Target, DUF1659 domain-containing protein from Lactobacillus: MAQTAELVGRKAKFVMGTKLVKGGQYNFTLQNLKEDATPDNVYAIGEALAEVFDASCDEIYTVDDSRVISQD
Starting binder, the first incumbent: MLVAAKLLKDGNVLFVFFDEKDRTFYLNILSKDGKPLLAGEIEIKKDFDIEAGKSIMRKNAKPYKEAYEKYGDKAEEYYEEFQ

Here is the predicted structure of the unmutated complex.
């Protein structure tokens, strides 16, 4: 008998340096990140966003939201 | 509306859409074969200069035309599924 975690949501946060907002920094949050997205996938997205928005991608985070469930 | 498309270094294609109603950027990533890999939305803050952002993305439109010709229809379908 063991407890498991069921992934119920993923998102990525990209801390961007940009002139498009006051203060020069903005977090882009990619909602609904697929379960099988790899760190390499997320990094490539950050690079593309930096180029598309003419910004710098300073930090990248993933956030996983999991529900603890009991299985037999 | 599609605002940008970018060929990524790994050969996948990023599409960025903007919905004027929601004031939200949406993302789709397709494989080089057109297979949907990722979908999501970018939340923007009230003070984000949307028109400046669109203008910058239009300057980078060169990869967009090539990617749109190859994968635009699939990206539109995938984006609509995500909605």
């Amino acid at each position: 008998m063991a407890q498991t975690a069921e992934l119920v949501g993923r998102k990525a946060k990209f801390v961007m340096g940009t002139k498009l907002v006051k203060g020069g920094q903005y977090n882009f949050t990619l909602q609904n990140l697929k379960e099988d997205a790899t760190p390499d996938n997320v990094y490539a997205i950050g690079e593309a966003l930096a180029e598309v928005f003419d910004a710098s991608c300073d930090e990248i985070y993933t956030v996983d939201d999991s529900r603890v469930i009991s299985q037999d | 509306m599609l605002v940008a498309a970018k060929l990524l270094k790994d050969g996948n294609v990023l599409f960025v859409f903007f919905d004027e109603k929601d004031r939200t950027f949406y993302l789709n990533i397709l494989s080089k074969d057109g297979k949907p890999l990722l979908a999501g939305e970018i939340e923007i803050k009230k003070d984000f200069d949307i028109e400046a952002g669109k203008s910058i993305m239009r300057k980078n439109a060169k990869p967009y035309k090539e990617a749109y010709e190859k994968y635009g229809d699939k990206a539109e379908e995938y984006y609509e599924e995500f909605q």
Structures and rankings here are all computed; nobody has measured whether any of these designs binds.

## Mutant 1: positions 25 and 56

The binder bearing F to L at position 25 (strand 3) and I to L at position 56 (helix 1) is predicted to stick to the target far better than the incumbent. Binder F25 has no steady contact, whereas L25 rests against target F53. L56 keeps its predecessor's neighbors, target L20, F53 and D54. Binder I42 also gains target T29 and L30. A greasy leucine probably suits F53, though the two mutations aren't separated. Both carry forward.

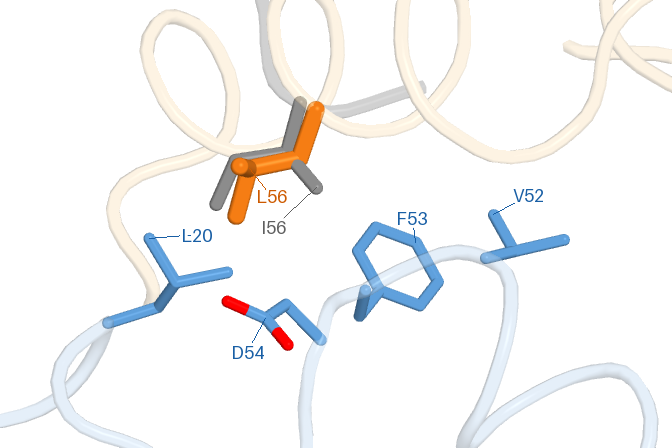
I to L at position 56 near target L20, V52, F53 and D54, with the old side chain gray, the new one orange and target residues blue. Throughout, dashed lines are the polar contacts of just the one model drawn; the text counts only contacts that most of the models share.

## Mutant 2: positions 38 and 41

Predicted binding by the variant with L to I at position 38 and E to T at position 41, both on strand 4, resembles that of the incumbent. I38 keeps target I45 and trades L33 and A37 for N41. T41 keeps the backbone-to-backbone H-bond with target Q31 but loses E41's H-bond to N32 and its packing against Q31. That polar contact probably contributes little. The incumbent stays.

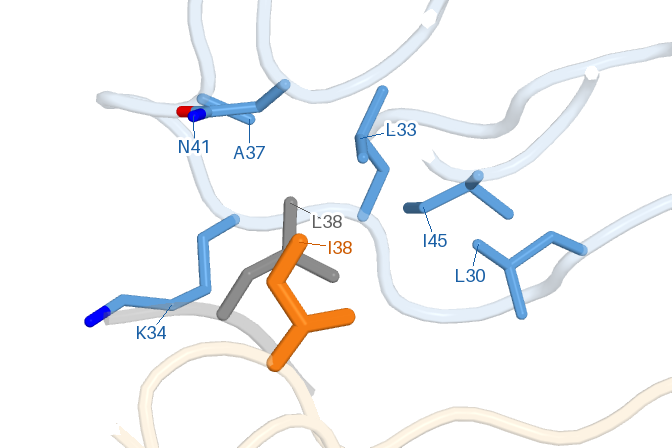
L to I at position 38, with target L33, A37, N41 and I45 among the residues drawn.

## Mutant 3: positions 79 and 81

Log: Y to R at position 79 and E to K at position 81, against the incumbent, predicted equivalent. Both sit on helix 2, and neither the old nor the new side chains hold steady contact with the target. Elsewhere, binder L27 gains target L30 while E41 loses its packing on Q31. Residues this far from the target probably have little say, even when their charge changes. Neither mutation is kept.

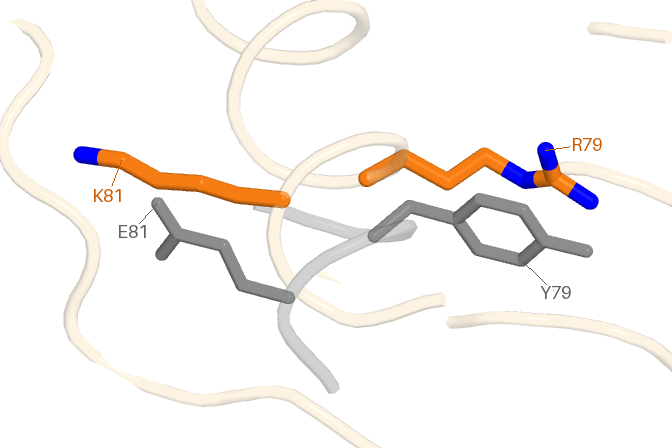
Y to R at position 79 and E to K at position 81, with no target residue close enough to be drawn.

## Mutant 4: positions 41 and 42

Predicted affinity for E to L at position 41 and I to M at position 42: a decline from the incumbent. L41 keeps the backbone H-bond and the packing with target Q31, but not the H-bond to N32. M42 holds all of I42's neighbors, target F28, T29, L30 and L49, and adds F14. One possible reason is that a greasy side chain at 41 suits polar Q31 and N32 poorly. The incumbent stays.

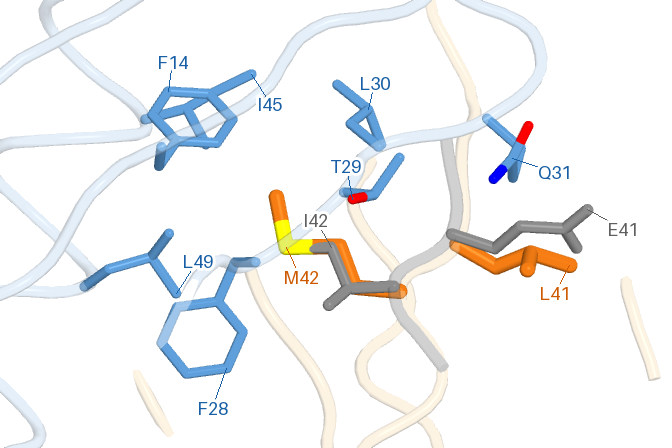
E to L at position 41 and I to M at position 42, near target F14, F28, L30 and Q31.

## Mutant 5: positions 53 and 56

The binder bearing G to A at position 53 and L to A at position 56, both on helix 1, is predicted to stick to the target worse than the incumbent. A53 now rests on target F53, which G53 only grazed. A56 keeps F53 but lets go of L20 and D54, and binder I29 loses I45. Alanine is probably too small to cover this greasy patch as leucine does. Neither mutation is kept.

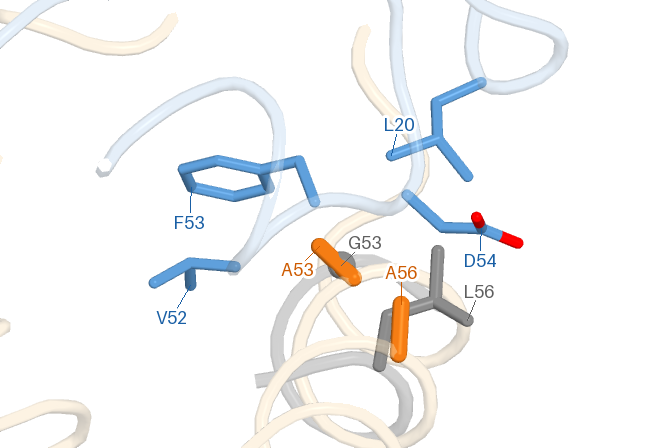
G to A at position 53 and L to A at position 56, near target L20, F53 and D54.

## Mutant 6: positions 16 and 41

Predicted binding by the variant with V to I at position 16 (strand 2) and E to T at position 41 surpasses that of the incumbent. I16 grazes target A48 and L49, where V16 had no steady contact. T41 again keeps only the backbone H-bond with Q31. The same change at 41 came out even in mutant 2, beside a different partner. The contacts don't really account for the gain. Both mutations carry forward.

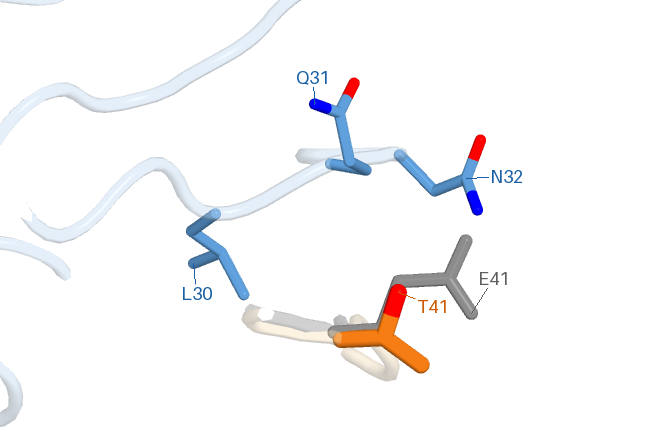
E to T at position 41 near target L30, Q31 and N32.

## Mutant 7: positions 16 and 45

Log: I to K at position 16 and K to R at position 45, against the incumbent, predicted worse. K16 leans on target V52 instead of grazing A48 and L49. In the loop after strand 4, R45 keeps both the backbone H-bond to target Y26 and the packing against it. Binder V3, L14 and I29 lose target V52, I45 and N41 respectively. A charged lysine probably fits badly beside such greasy residues. The incumbent stays.

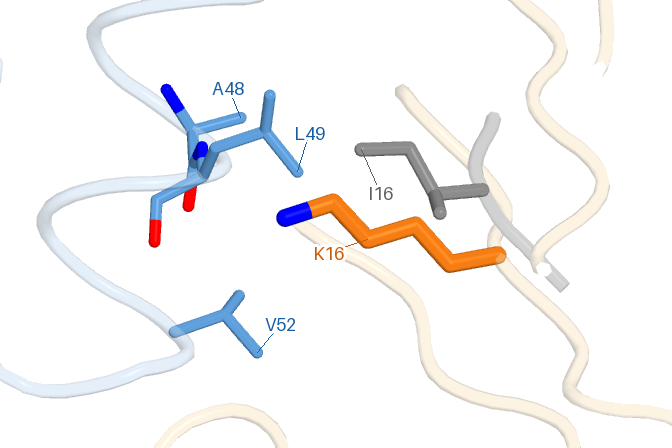
I to K at position 16 near target A48, L49 and V52.

## Mutant 8: positions 48 and 53

Predicted affinity for F to Y at position 48 (loop) and G to S at position 53: a decline from the incumbent. Y48 keeps target L20, Y26, F28 and F53 and adds V21, while S53 settles on F53. Nearby, binder D49 loses its backbone H-bond with target L20, and L56 loses L20 too. The new hydroxyls probably gain little among greasy neighbors. Neither mutation is kept.

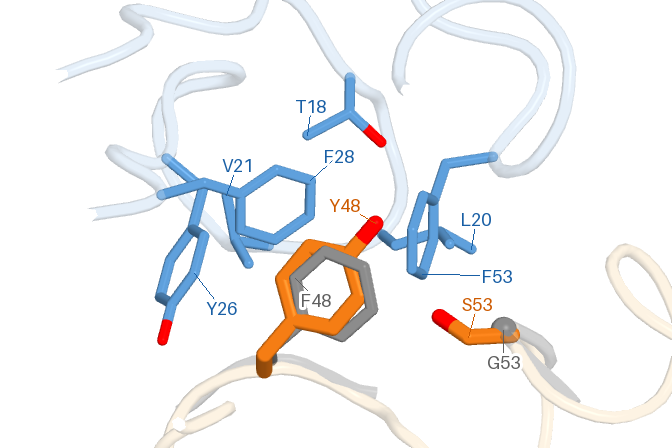
F to Y at position 48 and G to S at position 53, near target L20, V21, Y26, F28 and F53.

## Mutant 9: positions 45 and 53

The binder bearing K to E at position 45 and G to A at position 53 is predicted to stick to the target worse than the incumbent. E45 keeps the backbone H-bond and packing with target Y26, and A53 now rests firmly on L20 and F53. Binder F48, however, swaps target F53 for V21. Charge alone can't be the explanation at 45, since arginine also sat in a weaker mutant. The contacts leave the cause open, and the incumbent stays.

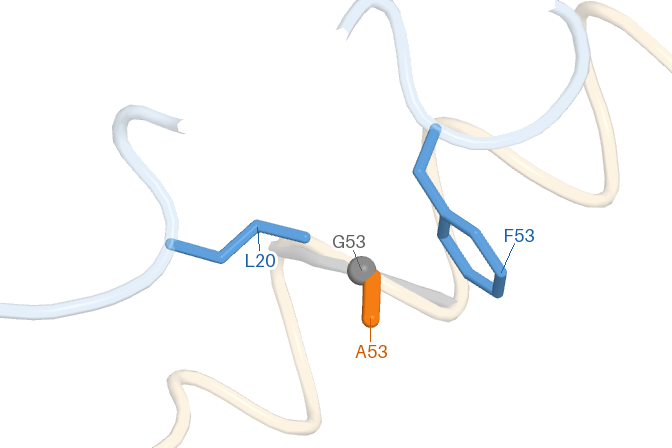
G to A at position 53 near target L20 and F53.

## Mutant 10: positions 6 and 48

Predicted binding by the variant with K to R at position 6 (strand 1) and F to W at position 48 trails that of the incumbent. R6 preserves the salt bridge with target E51 and the packing on A48. W48 keeps all of F48's neighbors and adds V21, while binder D47 loses V21. Tryptophan may simply be too bulky here, though the contacts don't show it. Neither mutation is kept.

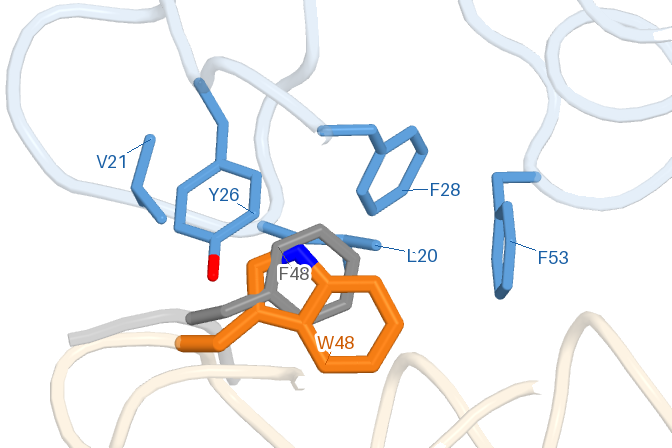
F to W at position 48 near target L20, V21, Y26, F28 and F53.

## Mutant 11: positions 6, 8 and 82

Log: K to V at position 6, L to M at position 8 and F to Q at position 82, against the incumbent, predicted better. V6 gives up the salt bridge with target E51 and the contact with A48, and packs against V52 instead. M8, also on strand 1, holds A44 and adds I45. Position 82, on helix 2, has no steady contact either way. Binder M57 gains a backbone-to-backbone H-bond with V52. Greasy valine probably suits V52, but the three mutations come as a set. All carry forward.

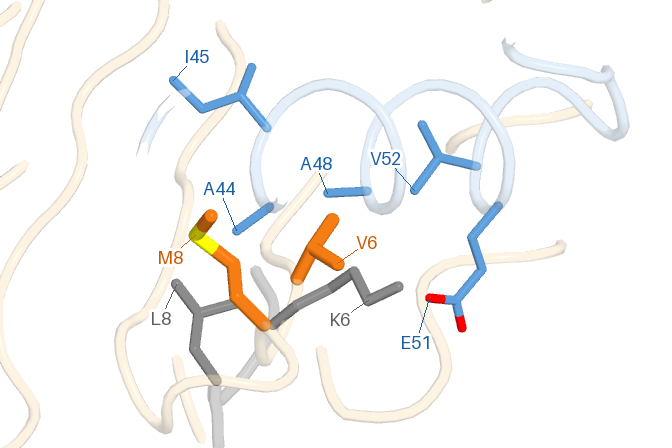
K to V at position 6 and L to M at position 8, near target A44, I45, A48, E51 and V52, with the old binder laid onto the new pose.

## Mutant 12: positions 25, 43, 47 and 48

Predicted affinity for L to M at position 25, E to K at position 43, D to S at position 47 and F to Y at position 48: no real departure from the incumbent. M25 keeps target F53 and adds F28. K43 grazes Y26 and T29 just as E43 did. S47 only brushes V21, where D47 packed, and Y48 keeps all four of its neighbors. Small gains and losses may cancel. The incumbent stays.

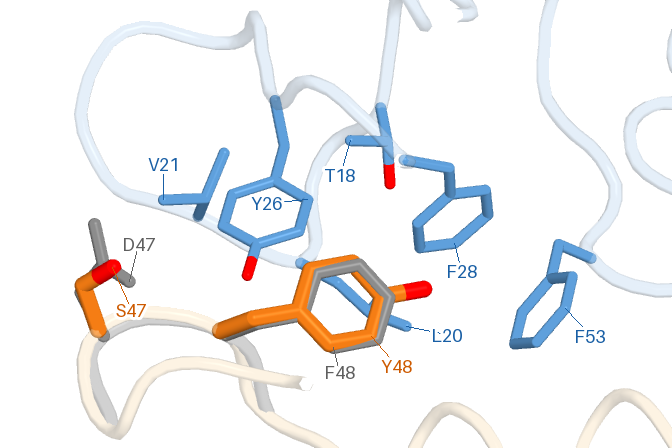
D to S at position 47 and F to Y at position 48, near target L20, V21, Y26, F28 and F53.

## Mutant 13: positions 29, 38, 43 and 80

The binder bearing I to Y at position 29, L to I at position 38, E to K at position 43 and E to R at position 80 is predicted to stick to the target better than the incumbent. Y29, on strand 3, adds target N41 and A44 to I45. I38 packs firmly on L33, A37, N41 and I45, where L38 mostly grazed. K43 still only grazes, and position 80 touches nothing. The larger aromatic ring at 29 probably helps, though no mutation is isolated. All four carry forward.

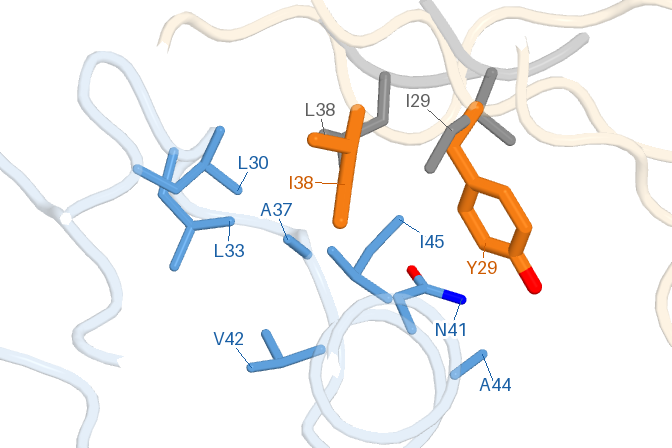
I to Y at position 29 and L to I at position 38, near target L33, N41, A44 and I45.

## Mutant 14: positions 25, 42, 57 and 60

Predicted binding by the variant with L to Q at position 25, I to A at position 42, M to L at position 57 and N to S at position 60 trails that of the incumbent by a wide margin. The model no longer places the binder reliably, so new contacts can't be read. At stake are L25 on target F53, I42 on F28 and L30, and M57 and the N60 side chain, both H-bonded to V52's backbone. Losing greasy bulk at 25 and 42 probably hurts. The incumbent stays.

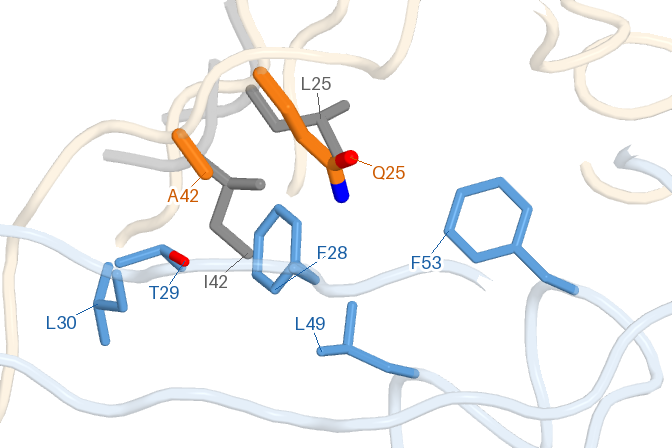
L to Q at position 25 and I to A at position 42, near target F28, L30 and F53.

## Mutant 15: positions 29 and 48

Log: Y to F at position 29 and F to Y at position 48, against the incumbent, predicted worse. F29 keeps target N41, A44 and I45, and Y48 keeps L20, Y26, F28 and F53. Binder L14 loses I45. The hydroxyl missing from 29 may matter beside polar N41, but the contacts don't settle it. Neither mutation is kept.

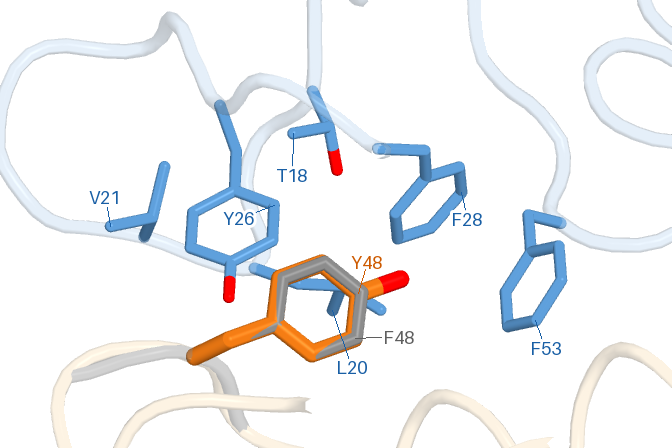
F to Y at position 48 near target L20, Y26, F28 and F53.

## Mutant 16: positions 40, 41 and 61

Predicted affinity for G to K at position 40, T to I at position 41 and A to V at position 61: a large decline from the incumbent. K40 gains packing on target L30, N32, L33 and K34, plus a side-chain H-bond to N32's backbone. I41 keeps the backbone H-bond with Q31, and V61 packs on V52. Yet binder Y29 loses I45 and P36 loses its backbone H-bond to K34. Placing K40 beside the target's K34 probably costs charge repulsion. The incumbent stays.

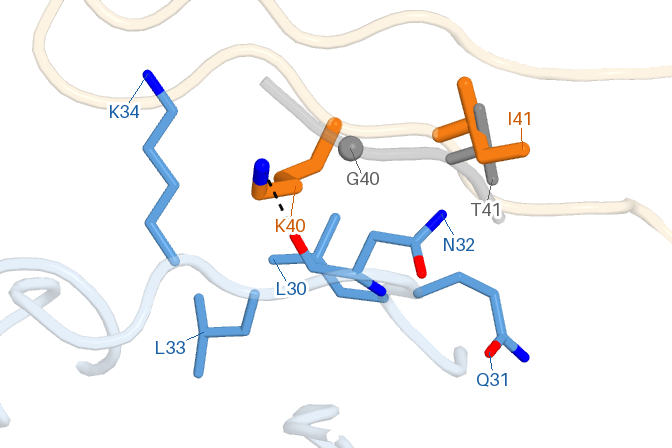
G to K at position 40 and T to I at position 41, near target Q31, N32, L33 and K34.

## Mutant 17: positions 42, 48, 56 and 62

The binder bearing I to L at position 42, F to Y at position 48, L to F at position 56 and K to I at position 62 is predicted to stick to the target far worse than the incumbent. L42 adds target T29 and L49, and Y48 adds V21. F56 trades L20 for V52, F53 and D54, while position 62 touches nothing. Binder M57 and N60 both lose their H-bonds to V52. The bulkier F56 may disturb them. No mutation is kept.

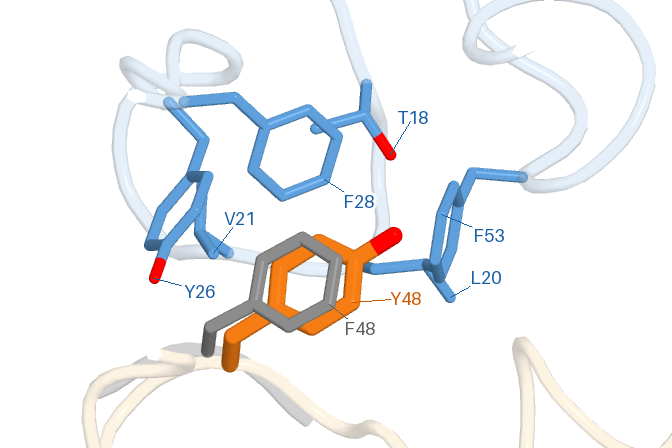
F to Y at position 48 near target L20, V21, Y26, F28 and F53.

## Mutant 18: positions 42, 47 and 49

Predicted binding by the variant with I to H at position 42, D to S at position 47 and D to E at position 49 falls far short of the incumbent's. H42 keeps target F28 and H-bonds to T29's backbone, but loses L30. S47 lets go of V21. E49 loses both the backbone H-bond and the packing with L20, and binder K45 loses its backbone H-bond to Y26. Polar histidine probably replaces greasy isoleucine poorly. The incumbent stays.

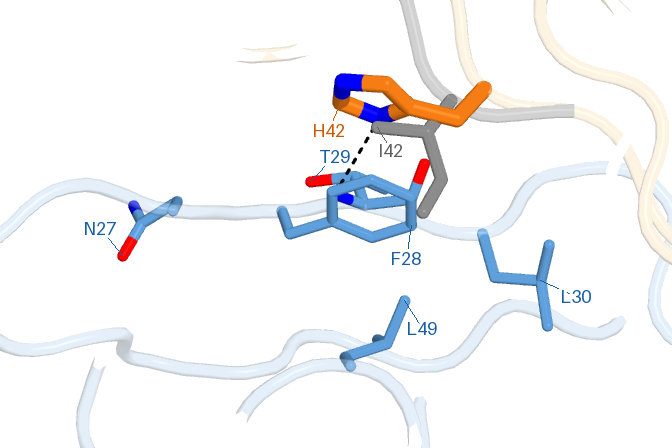
I to H at position 42 near target F28, T29, L30 and L49.

## Mutant 19: positions 27, 41 and 47

Log: L to A at position 27, T to E at position 41 and D to N at position 47, against the incumbent, predicted far worse. A27, on strand 3, merely grazes target L30, where L27 packed. E41 regains the packing on Q31 and the H-bond to N32, and N47 keeps V21. The lost bulk at 27 is a likely cause, though not an isolated one. No mutation is kept.

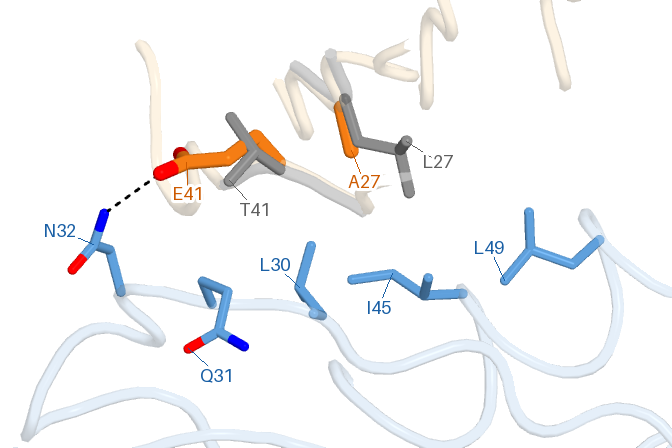
L to A at position 27 and T to E at position 41, near target L30, Q31, N32 and I45.

## What this target wants from a binder

Mutant 13 remains the incumbent and is the best design overall, predicted to bind far better than the starting binder.

Best design: MLVAAVLMKDGNVLFIFFDEKDRTLYLNYLSKDGKPLIAGTIKIKKDFDIEAGKSLMRKNAKPYKEAYEKYGDKAEEYYREQQ

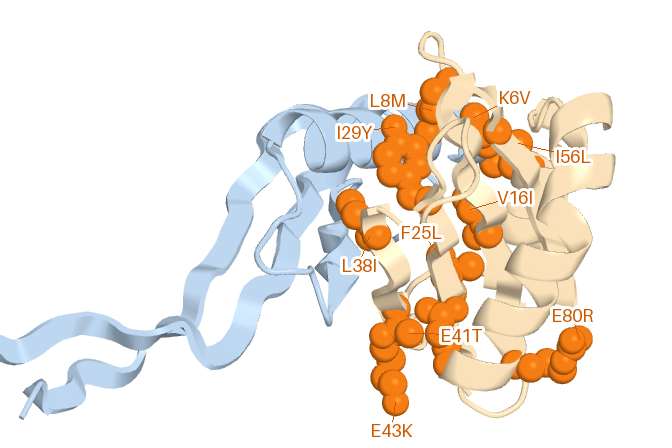
The whole complex, with the target pale blue, the binder pale orange and the side chains that differ from the start as orange spheres.

The predictions favor a greasy face on the binder. Position 25 wants leucine or perhaps methionine against target F53, position 27 leucine on L30, and position 42 isoleucine on F28 and L30. Every replacement tried at 42 sits in a weaker mutant, though never alone. Position 56 favors leucine: alanine and phenylalanine both appear in declines. Phenylalanine at 48 fills the pocket of L20, Y26, F28 and F53, where tyrosine and tryptophan bring no predicted gain.

At position 29, tyrosine suits N41, A44 and I45, and isoleucine at 38 works alongside it. Threonine at 41 is enough beside Q31, since the backbone H-bond does the steady work; greasy replacements there accompany declines. The backbone H-bonds of D49 to L20, K45 to Y26 and M57 to V52 look worth protecting, as does N60's side-chain H-bond to V52's backbone. The salt bridge to E51 seems dispensable.

Best avoided are lysine at 16 or 40, any side chain at 53 in place of glycine, and polar or undersized residues at the greasy positions. Most of these warnings come from combined mutations, so they are leads rather than rules. Extra contacts alone don't predict a better binder.